Nanobody design against an HPt domain-containing protein from Roseibium

The target is a Roseibium protein containing a histidine phosphotransfer (HPt) domain. The site is a largely helical surface with an adjoining loop, and the binder is a 122-residue nanobody. All structures and binding effects described here are computed predictions, and none has been measured.

Target sequence: MAQAKRAVSVAAKQAAPPVDLVQLATSTMGNRDLELQILQMFRTQSRDMLARLSRESDPGARKDLAHTLKGSARALGAAGVASACQSIEDALNRGEEPPLAALAQAVDEATVYIDSLVS

Starting nanobody: QVQLVESGGGLVQAGGSLRLSCAASGSIASFNALGWYRQAPGKQRELVAVILKRGVTFYADSVEGRSTISSDNAKNTVYLQLSSLKPEDTAVYYCNARRRSEDDPGVGYDYWGQGTQVTVSS

A model of the two together, with the target as the first chain:
């Protein structure tokens, strides 16, 4: 019972879309045109910030980039991107190599999803 | 009802900078989204920049890297700083504010300013 409930919860969480449209609607007051425009802007910004994170060598500057992207992702319900940014911040706080591949995957998944909504 | 009044437009040389201001007649802290739109002659109005509740900002690709939207709750004013201006930035710029309908939960209303002309000469 507990194992089946836990497995179902994990599967449902992983099956959730990369952008939570209910959360997005809350942030935009349900205006569909604004939602789509913000999603396009987020796609561009998230790819840019990932590239900057990959190039940046200063741990403090890397934390700032991750923190900023995390905030934008949370506002739009991009939980996978936000979670990957949190993991990067946590790794940098421990002086460890941040898991950039996980962020790249999360950004790619969000981007593909956004492309399907705006095209 | 809230009134929005834009200012700071004008004629500027390419490569120059402008700061647009949008003064609101009431508290801007009550709005869920504050934004700047622009409309060039014969074109559709387009979103330039938006600031959401809690300060998260987004920018159109055409101004990314050379624009900053901000707000000052004490002055009930929203700003758009544009730099490295190009002739393509020539447009009427409009301030927009969005918030929840008082009568219908879940329905949002838009408030628009009258616009300020920006002309960028090459």

Numbering runs sequentially along each chain rather than following an antibody scheme, and every swap is in the binder.

In the starting model, the binder's CDR2 lies against the target's helices. Its Phe58 touches target Ile38, Met41, Phe42, Ser72 and Leu76, with Val50 on target Ile38 and Val56 on target Ser72 and Ala75. From the framework, Leu47 meets target Gln37 and Met41, Asp61 hydrogen-bonds to target Thr44, and Glu64 sits near the like-charged target Asp48. The binder's Asn32 (CDR1) and Arg100 (CDR3) rest on Met29 in the target's loop. This design is the current lead until a candidate surpasses it.

Candidate 1. A33S in CDR1, with L52I, V56F and F58N in CDR2, comes out far behind in the prediction. No reliable bound structure emerges. The binder's Ala33 and Leu52 only graze the target, whereas Val56 and Phe58 are firmly engaged. Replacing the ring at 58 with a small polar amide plausibly leaves target Ile38, Met41 and Phe42 poorly covered, though the swaps cannot be judged separately.

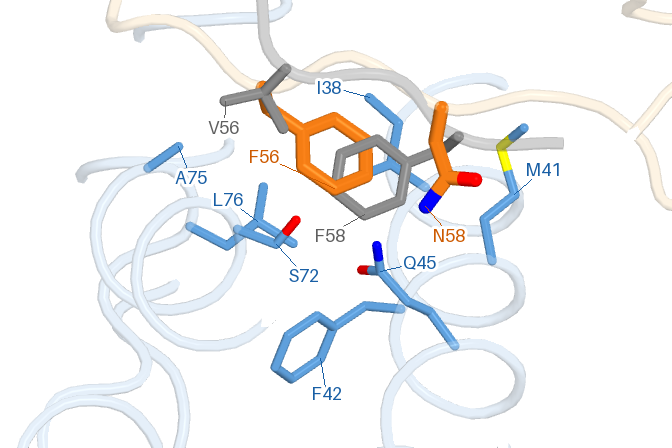
F58N and V56F near target Ile38, Met41, Phe42, Ser72 and Ala75, with old side chains gray, new ones orange and target residues blue. Here and below, any dashes link polar atoms that lie close in one sampled model; the text follows the consensus of the predictions, so the two can differ.

Candidate 2. With L52A in CDR2 and G106N in CDR3, the design comes out far behind in the prediction, and its placement on the target is uncertain. The binder's Leu52 brushes target Ser27, Ile38 and Ala75, while Gly106 has no lasting contact. Such light contacts do not explain the drop, although either residue could help shape its own loop.

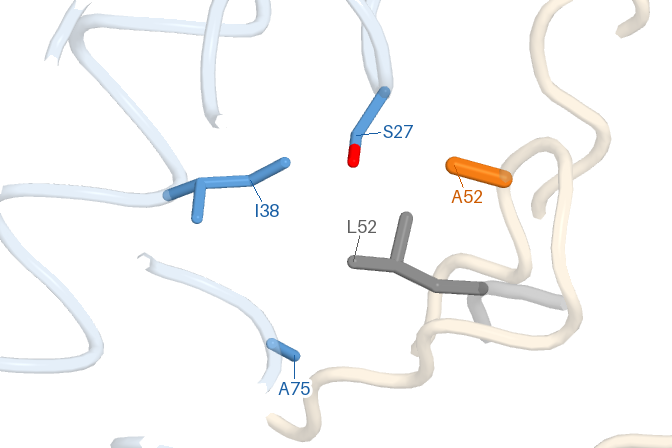
L52A beside target Ser27, Ile38 and Ala75.

Candidate 3. N32S in CDR1 and R98H in CDR3 together come out far behind the current lead in the prediction. Ser32 still rests on target Met29. Where Arg98 only skims target Asn31 and Leu34, His98 lies against Met29 and Asn31 and hydrogen-bonds to the target backbone at Thr28. The interface looks richer, so the contacts do not account for the result.

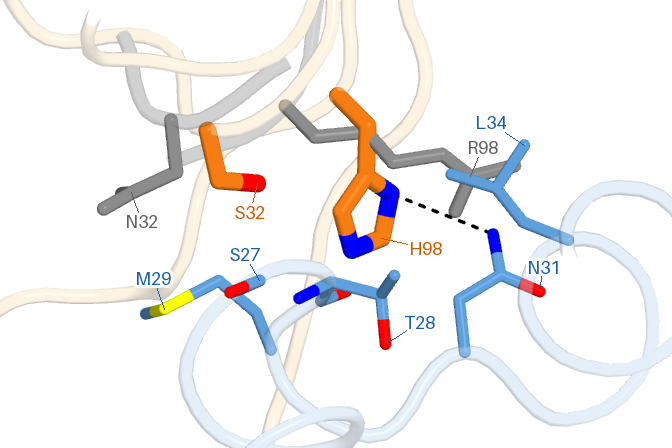
R98H and N32S near target Thr28, Met29, Asn31 and Leu34.

Candidate 4. F58R, paired with D110N in CDR3, comes out far behind in the prediction. The model finds no dependable binding position. Asp110 hardly reaches target Asn31, so suspicion falls mainly on position 58, where arginine would bring a charge into the target's hydrophobic patch.

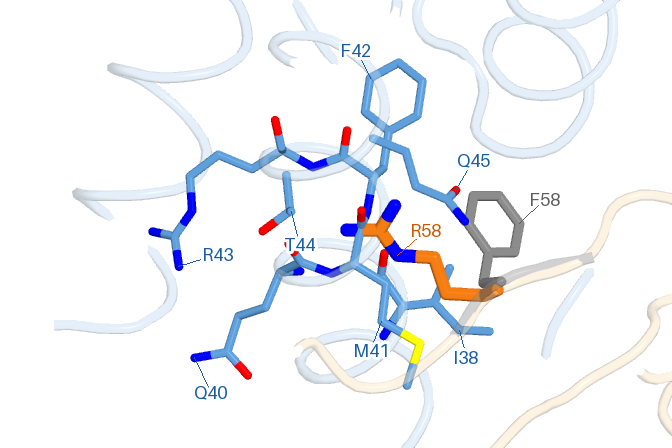
F58R, laid onto the earlier design's pose, near target Ile38, Met41, Phe42 and Gln45.

Candidate 5. F58Y and Y59W in CDR2 join R100V and G106V in CDR3, and the set comes out far behind in the prediction. The complex is too uncertain to show new contacts. Tyrosine keeps the ring at 58 but adds a hydroxyl that may be hard to accommodate. The other swaps could matter as much, since they enlarge a residue grazing target Met41 and Gln45, shorten one on target Met29 and remove a flexible glycine.

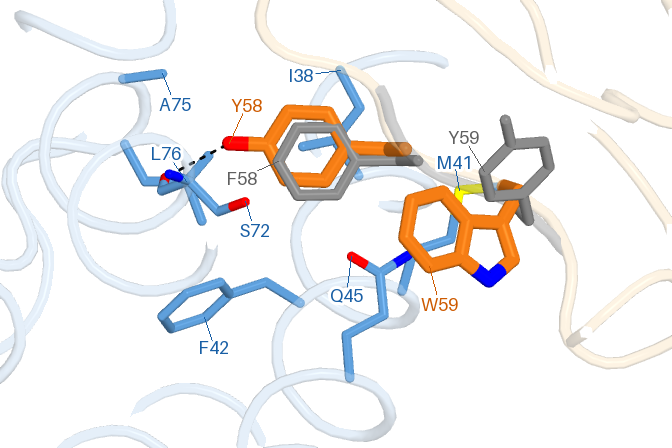
F58Y and Y59W near target Ile38, Met41, Phe42, Gln45 and Leu76.

Candidate 6. N32I and F58V, combined with R99H and G106P in CDR3, come out far behind in the prediction, without a trustworthy pose. Valine is hydrophobic but probably too short to span the surface Phe58 covers. The binder's Asn32 and, faintly, Arg99 both touch target Met29, and proline would constrain CDR3, so the loop side of the interface may suffer too.

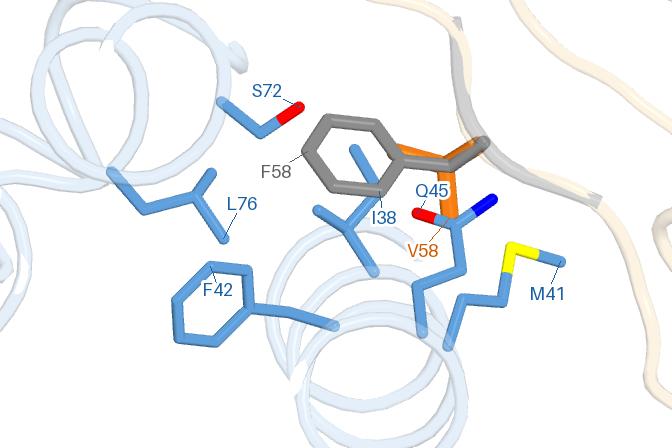
F58V, laid onto the earlier design's pose, near target Ile38, Met41, Phe42 and Leu76.

Candidate 7. The pair N32M and V56Y comes out behind in the prediction. Met32 keeps target Met29 and adds Ser27. Tyr56 trades target Ser72 for Gly71 and Arg74 while retaining Ala75. The binder's Phe58 also reaches target Ala75, and its Arg98 hydrogen-bonds to the target backbone at Thr28 and Met29. These gains leave the outcome unexplained, though a large ring may sit less well than valine against the small residues of this helix.

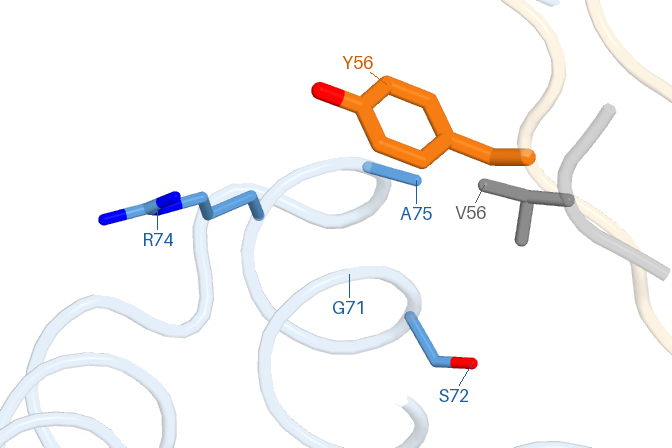
V56Y against target Gly71, Ser72, Arg74 and Ala75.

Candidate 8. N32D, with T57D in CDR2, comes out behind in the prediction. Position 32 stays on target Met29, position 57 still just grazes target Gln45, and the binder's Arg98 settles onto Met29. With no contact lost, one possible cost is placing new negative charges beside uncharged target residues.

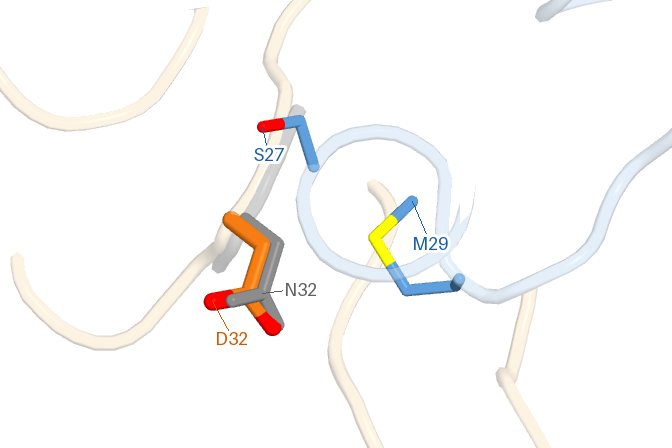
N32D beside target Ser27 and Met29.

Candidate 9. N32K, together with D103A, G108V and D110E in CDR3, comes out ahead in the prediction. Lys32 stays on target Met29, and Val108 now presses on that methionine, which glycine scarcely reached. Ala103 and Glu110 make no sustained target contact. Elsewhere, the binder's Arg98 meets Met29, and its Tyr59 gains a backbone hydrogen bond to target Gln45. Better nonpolar cover for Met29 is a reasonable explanation, although no swap is isolated. All are carried forward in the new lead.

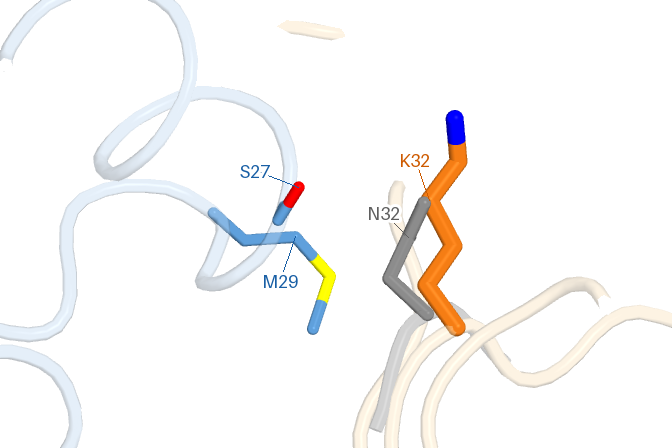
N32K beside target Ser27 and Met29.

Candidate 10. L52T and R100F come out far behind the current lead in the prediction, and no convincing complex forms. In that lead, the binder's Leu52 lies against target Ile38 and Arg100 against target Met29. Threonine would offer Ile38 less nonpolar surface, and a rigid ring may fit the loop less readily than a flexible chain. Either could contribute.

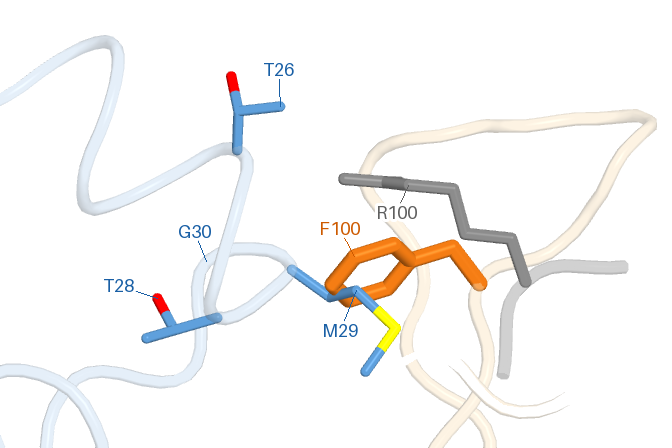
R100F, laid onto the earlier design's pose, near target Thr26, Thr28, Met29 and Gly30.

Candidate 11. Changing CDR2 by L52T, V56F, F58W and Y59I gives a design that comes out far behind in the prediction. Its bound position is unresolved. Every altered residue engages the target in the current lead, including Tyr59 through its backbone. Larger rings at both 56 and 58 may crowd the helices, while threonine thins the cover on target Ile38.

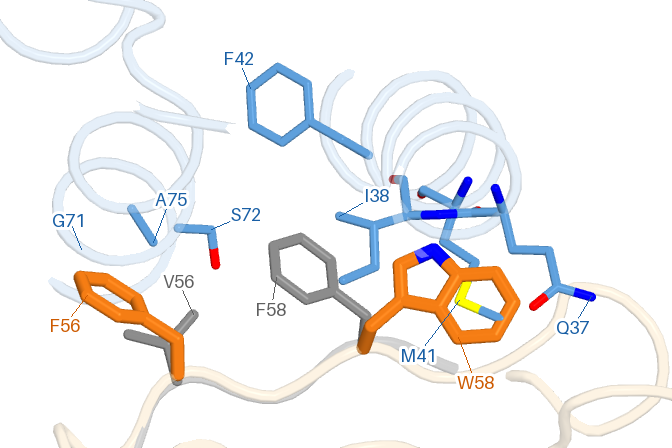
F58W and V56F, laid onto the earlier design's pose, near target Ile38, Met41, Phe42, Ser72 and Ala75.

Candidate 12. K53A in CDR2 plus R100T comes out ahead in the prediction. Neither lysine nor alanine at 53 holds a target contact, and Thr100 rests on target Met29 as arginine does. The contacts offer no reason for the gain, but they suggest that touching Met29 from position 100 does not require a charge. Both swaps pass into the current lead.

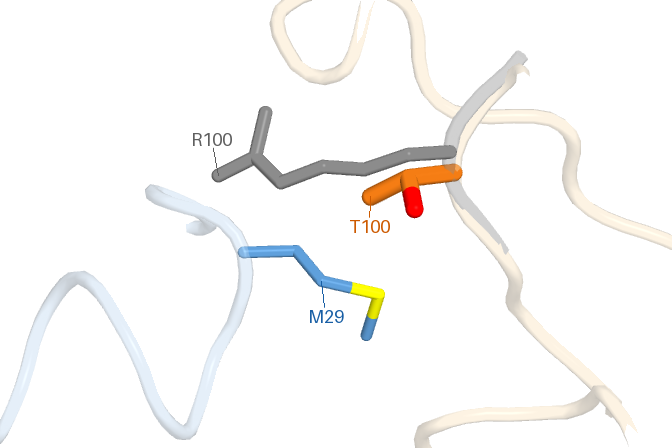
R100T beside target Met29.

Candidate 13. F58M and the reversion E110D come out far behind in the prediction. Met58 keeps target Ile38, Met41, Phe42 and Leu76 but loses Ser72. The binder's Val56 also loses the contact with target Gly71 that it has in the current lead, and Tyr59 loses its hydrogen bond to target Gln45. Neither acid at 110 contacts the target steadily here, so the likelier cause is that flexible methionine seats CDR2 less well than the flat ring.

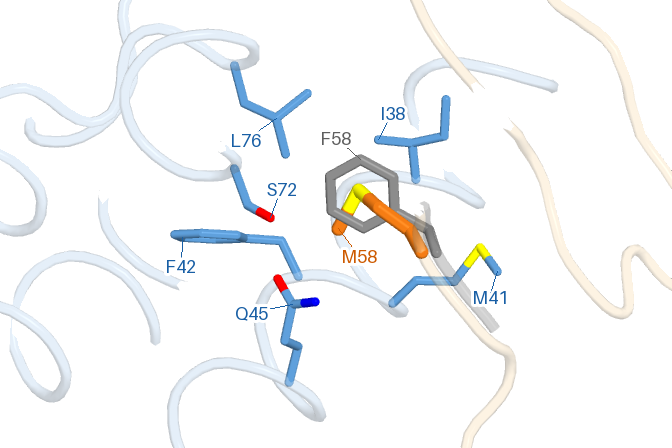
F58M among target Ile38, Met41, Phe42, Ser72 and Leu76.

Candidate 14. A33I, with T100R restoring arginine, comes out ahead in the prediction. Where Ala33 only brushes target Met29 and Leu34, Ile33 sits against both and reaches Thr28. Position 100 stays on Met29, while the binder's Arg98 leaves it. The larger hydrophobic side chain probably fills space where the target's loop meets its helix, though the arginine may share the credit. This becomes the current lead.

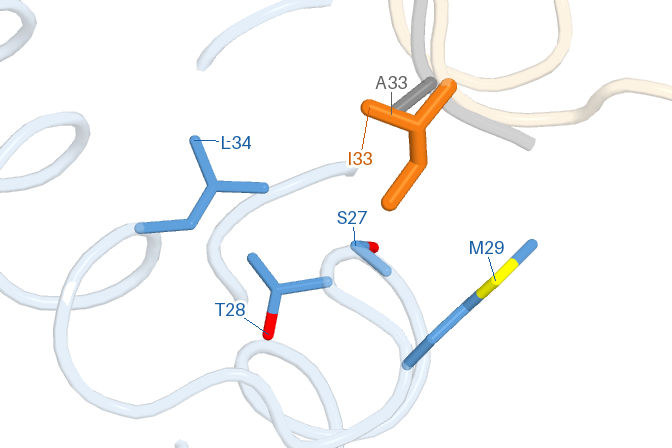
A33I against target Thr28, Met29 and Leu34.

Candidate 15. The combination of I33V, L52I, F58M and R100Y comes out behind in the prediction. Val33 keeps target Met29 and Leu34 but falls short of Thr28. Ile52 and Tyr100 preserve the contacts with target Ile38 and Met29 respectively, and the binder's Arg98 returns to Met29. Met58 exchanges target Ser72 for Gln45, and Tyr59 again loses its backbone hydrogen bond. That loss appears in both methionine variants, hinting that the ring at 58 helps position its neighbor.

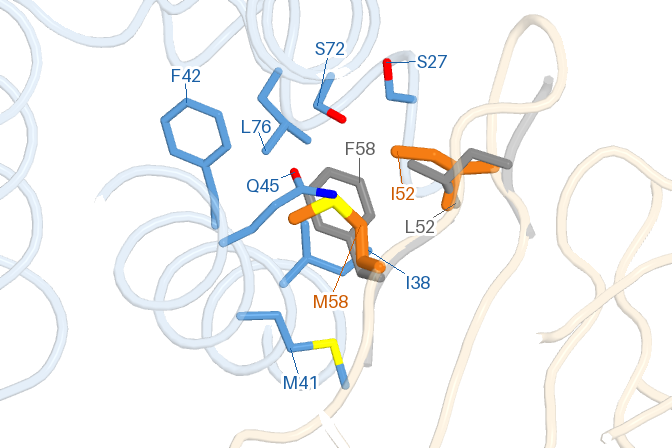
F58M and L52I near target Ile38, Met41, Phe42, Gln45 and Ser72.

Candidate 16. F58R with Y59W comes out far behind in the prediction, with no credible docked structure. As in candidate 4, arginine would put a charge against target Ile38, Met41, Phe42 and Leu76. Tryptophan retains the backbone that bonds to target Gln45, but its bulk could shift it.

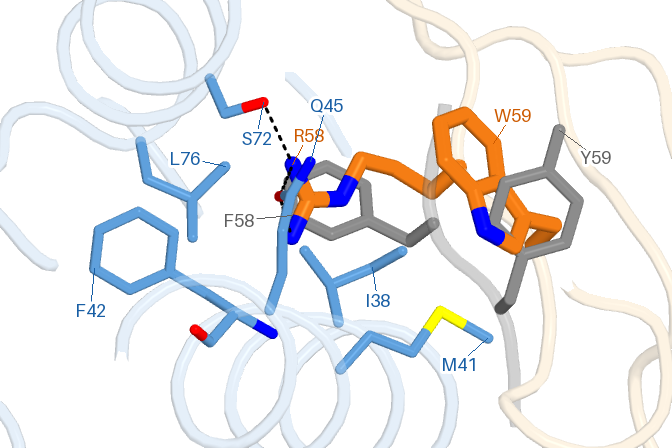
F58R and Y59W near target Ile38, Met41, Phe42, Gln45 and Leu76.

The best design overall is candidate 14, which differs from the start by N32K, A33I, K53A, D103A, G108V and D110E. It comes out far ahead of the start in the prediction, and its interface is modelled with confidence.

Final nanobody: QVQLVESGGGLVQAGGSLRLSCAASGSIASFKILGWYRQAPGKQRELVAVILARGVTFYADSVEGRSTISSDNAKNTVYLQLSSLKPEDTAVYYCNARRRSEADPGVVYEYWGQGTQVTVSS

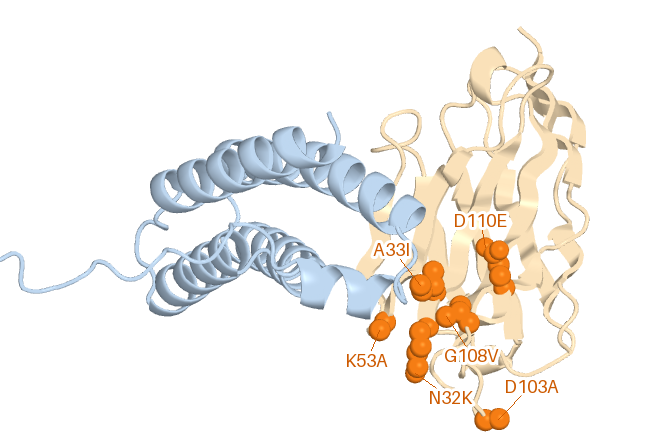
The whole final complex, with the target pale blue, the binder pale orange and side chains that differ from the start as orange spheres.

The predictions favor a binder that covers both the target's helical patch and its loop. On the helices, they favor phenylalanine at binder position 58, against target Ile38, Met41, Phe42, Ser72 and Leu76. Every candidate replacing it falls behind, whether with Asn, Arg, Tyr, Val, Trp or Met, though always alongside other swaps. Around it, the preferred design keeps aliphatic Leu47, Val50 and Leu52, with compact Val56 against target Gly71, Ser72 and Ala75. Hydrogen bonds run from the binder's Asp61 to target Thr44 and from its Tyr59 backbone to target Gln45.

At the loop, the predictions favor surrounding target Met29 with nonpolar surface, supplied by the binder's Ile33 and Val108 and probably the long stems of Lys32 and Arg100. Ile33 also reaches target Thr28 and Leu34, and position 100 appears to accept threonine as well.

On the evidence of combined swaps, the predictions disfavor large rings at 56, smaller or polar residues at 52, added acids at 32 and 57, and replacing Tyr59 or Gly106. Extra contacts alone do not ensure a better predicted result. The possible repulsion between the binder's Glu64 and target Asp48 remains untested.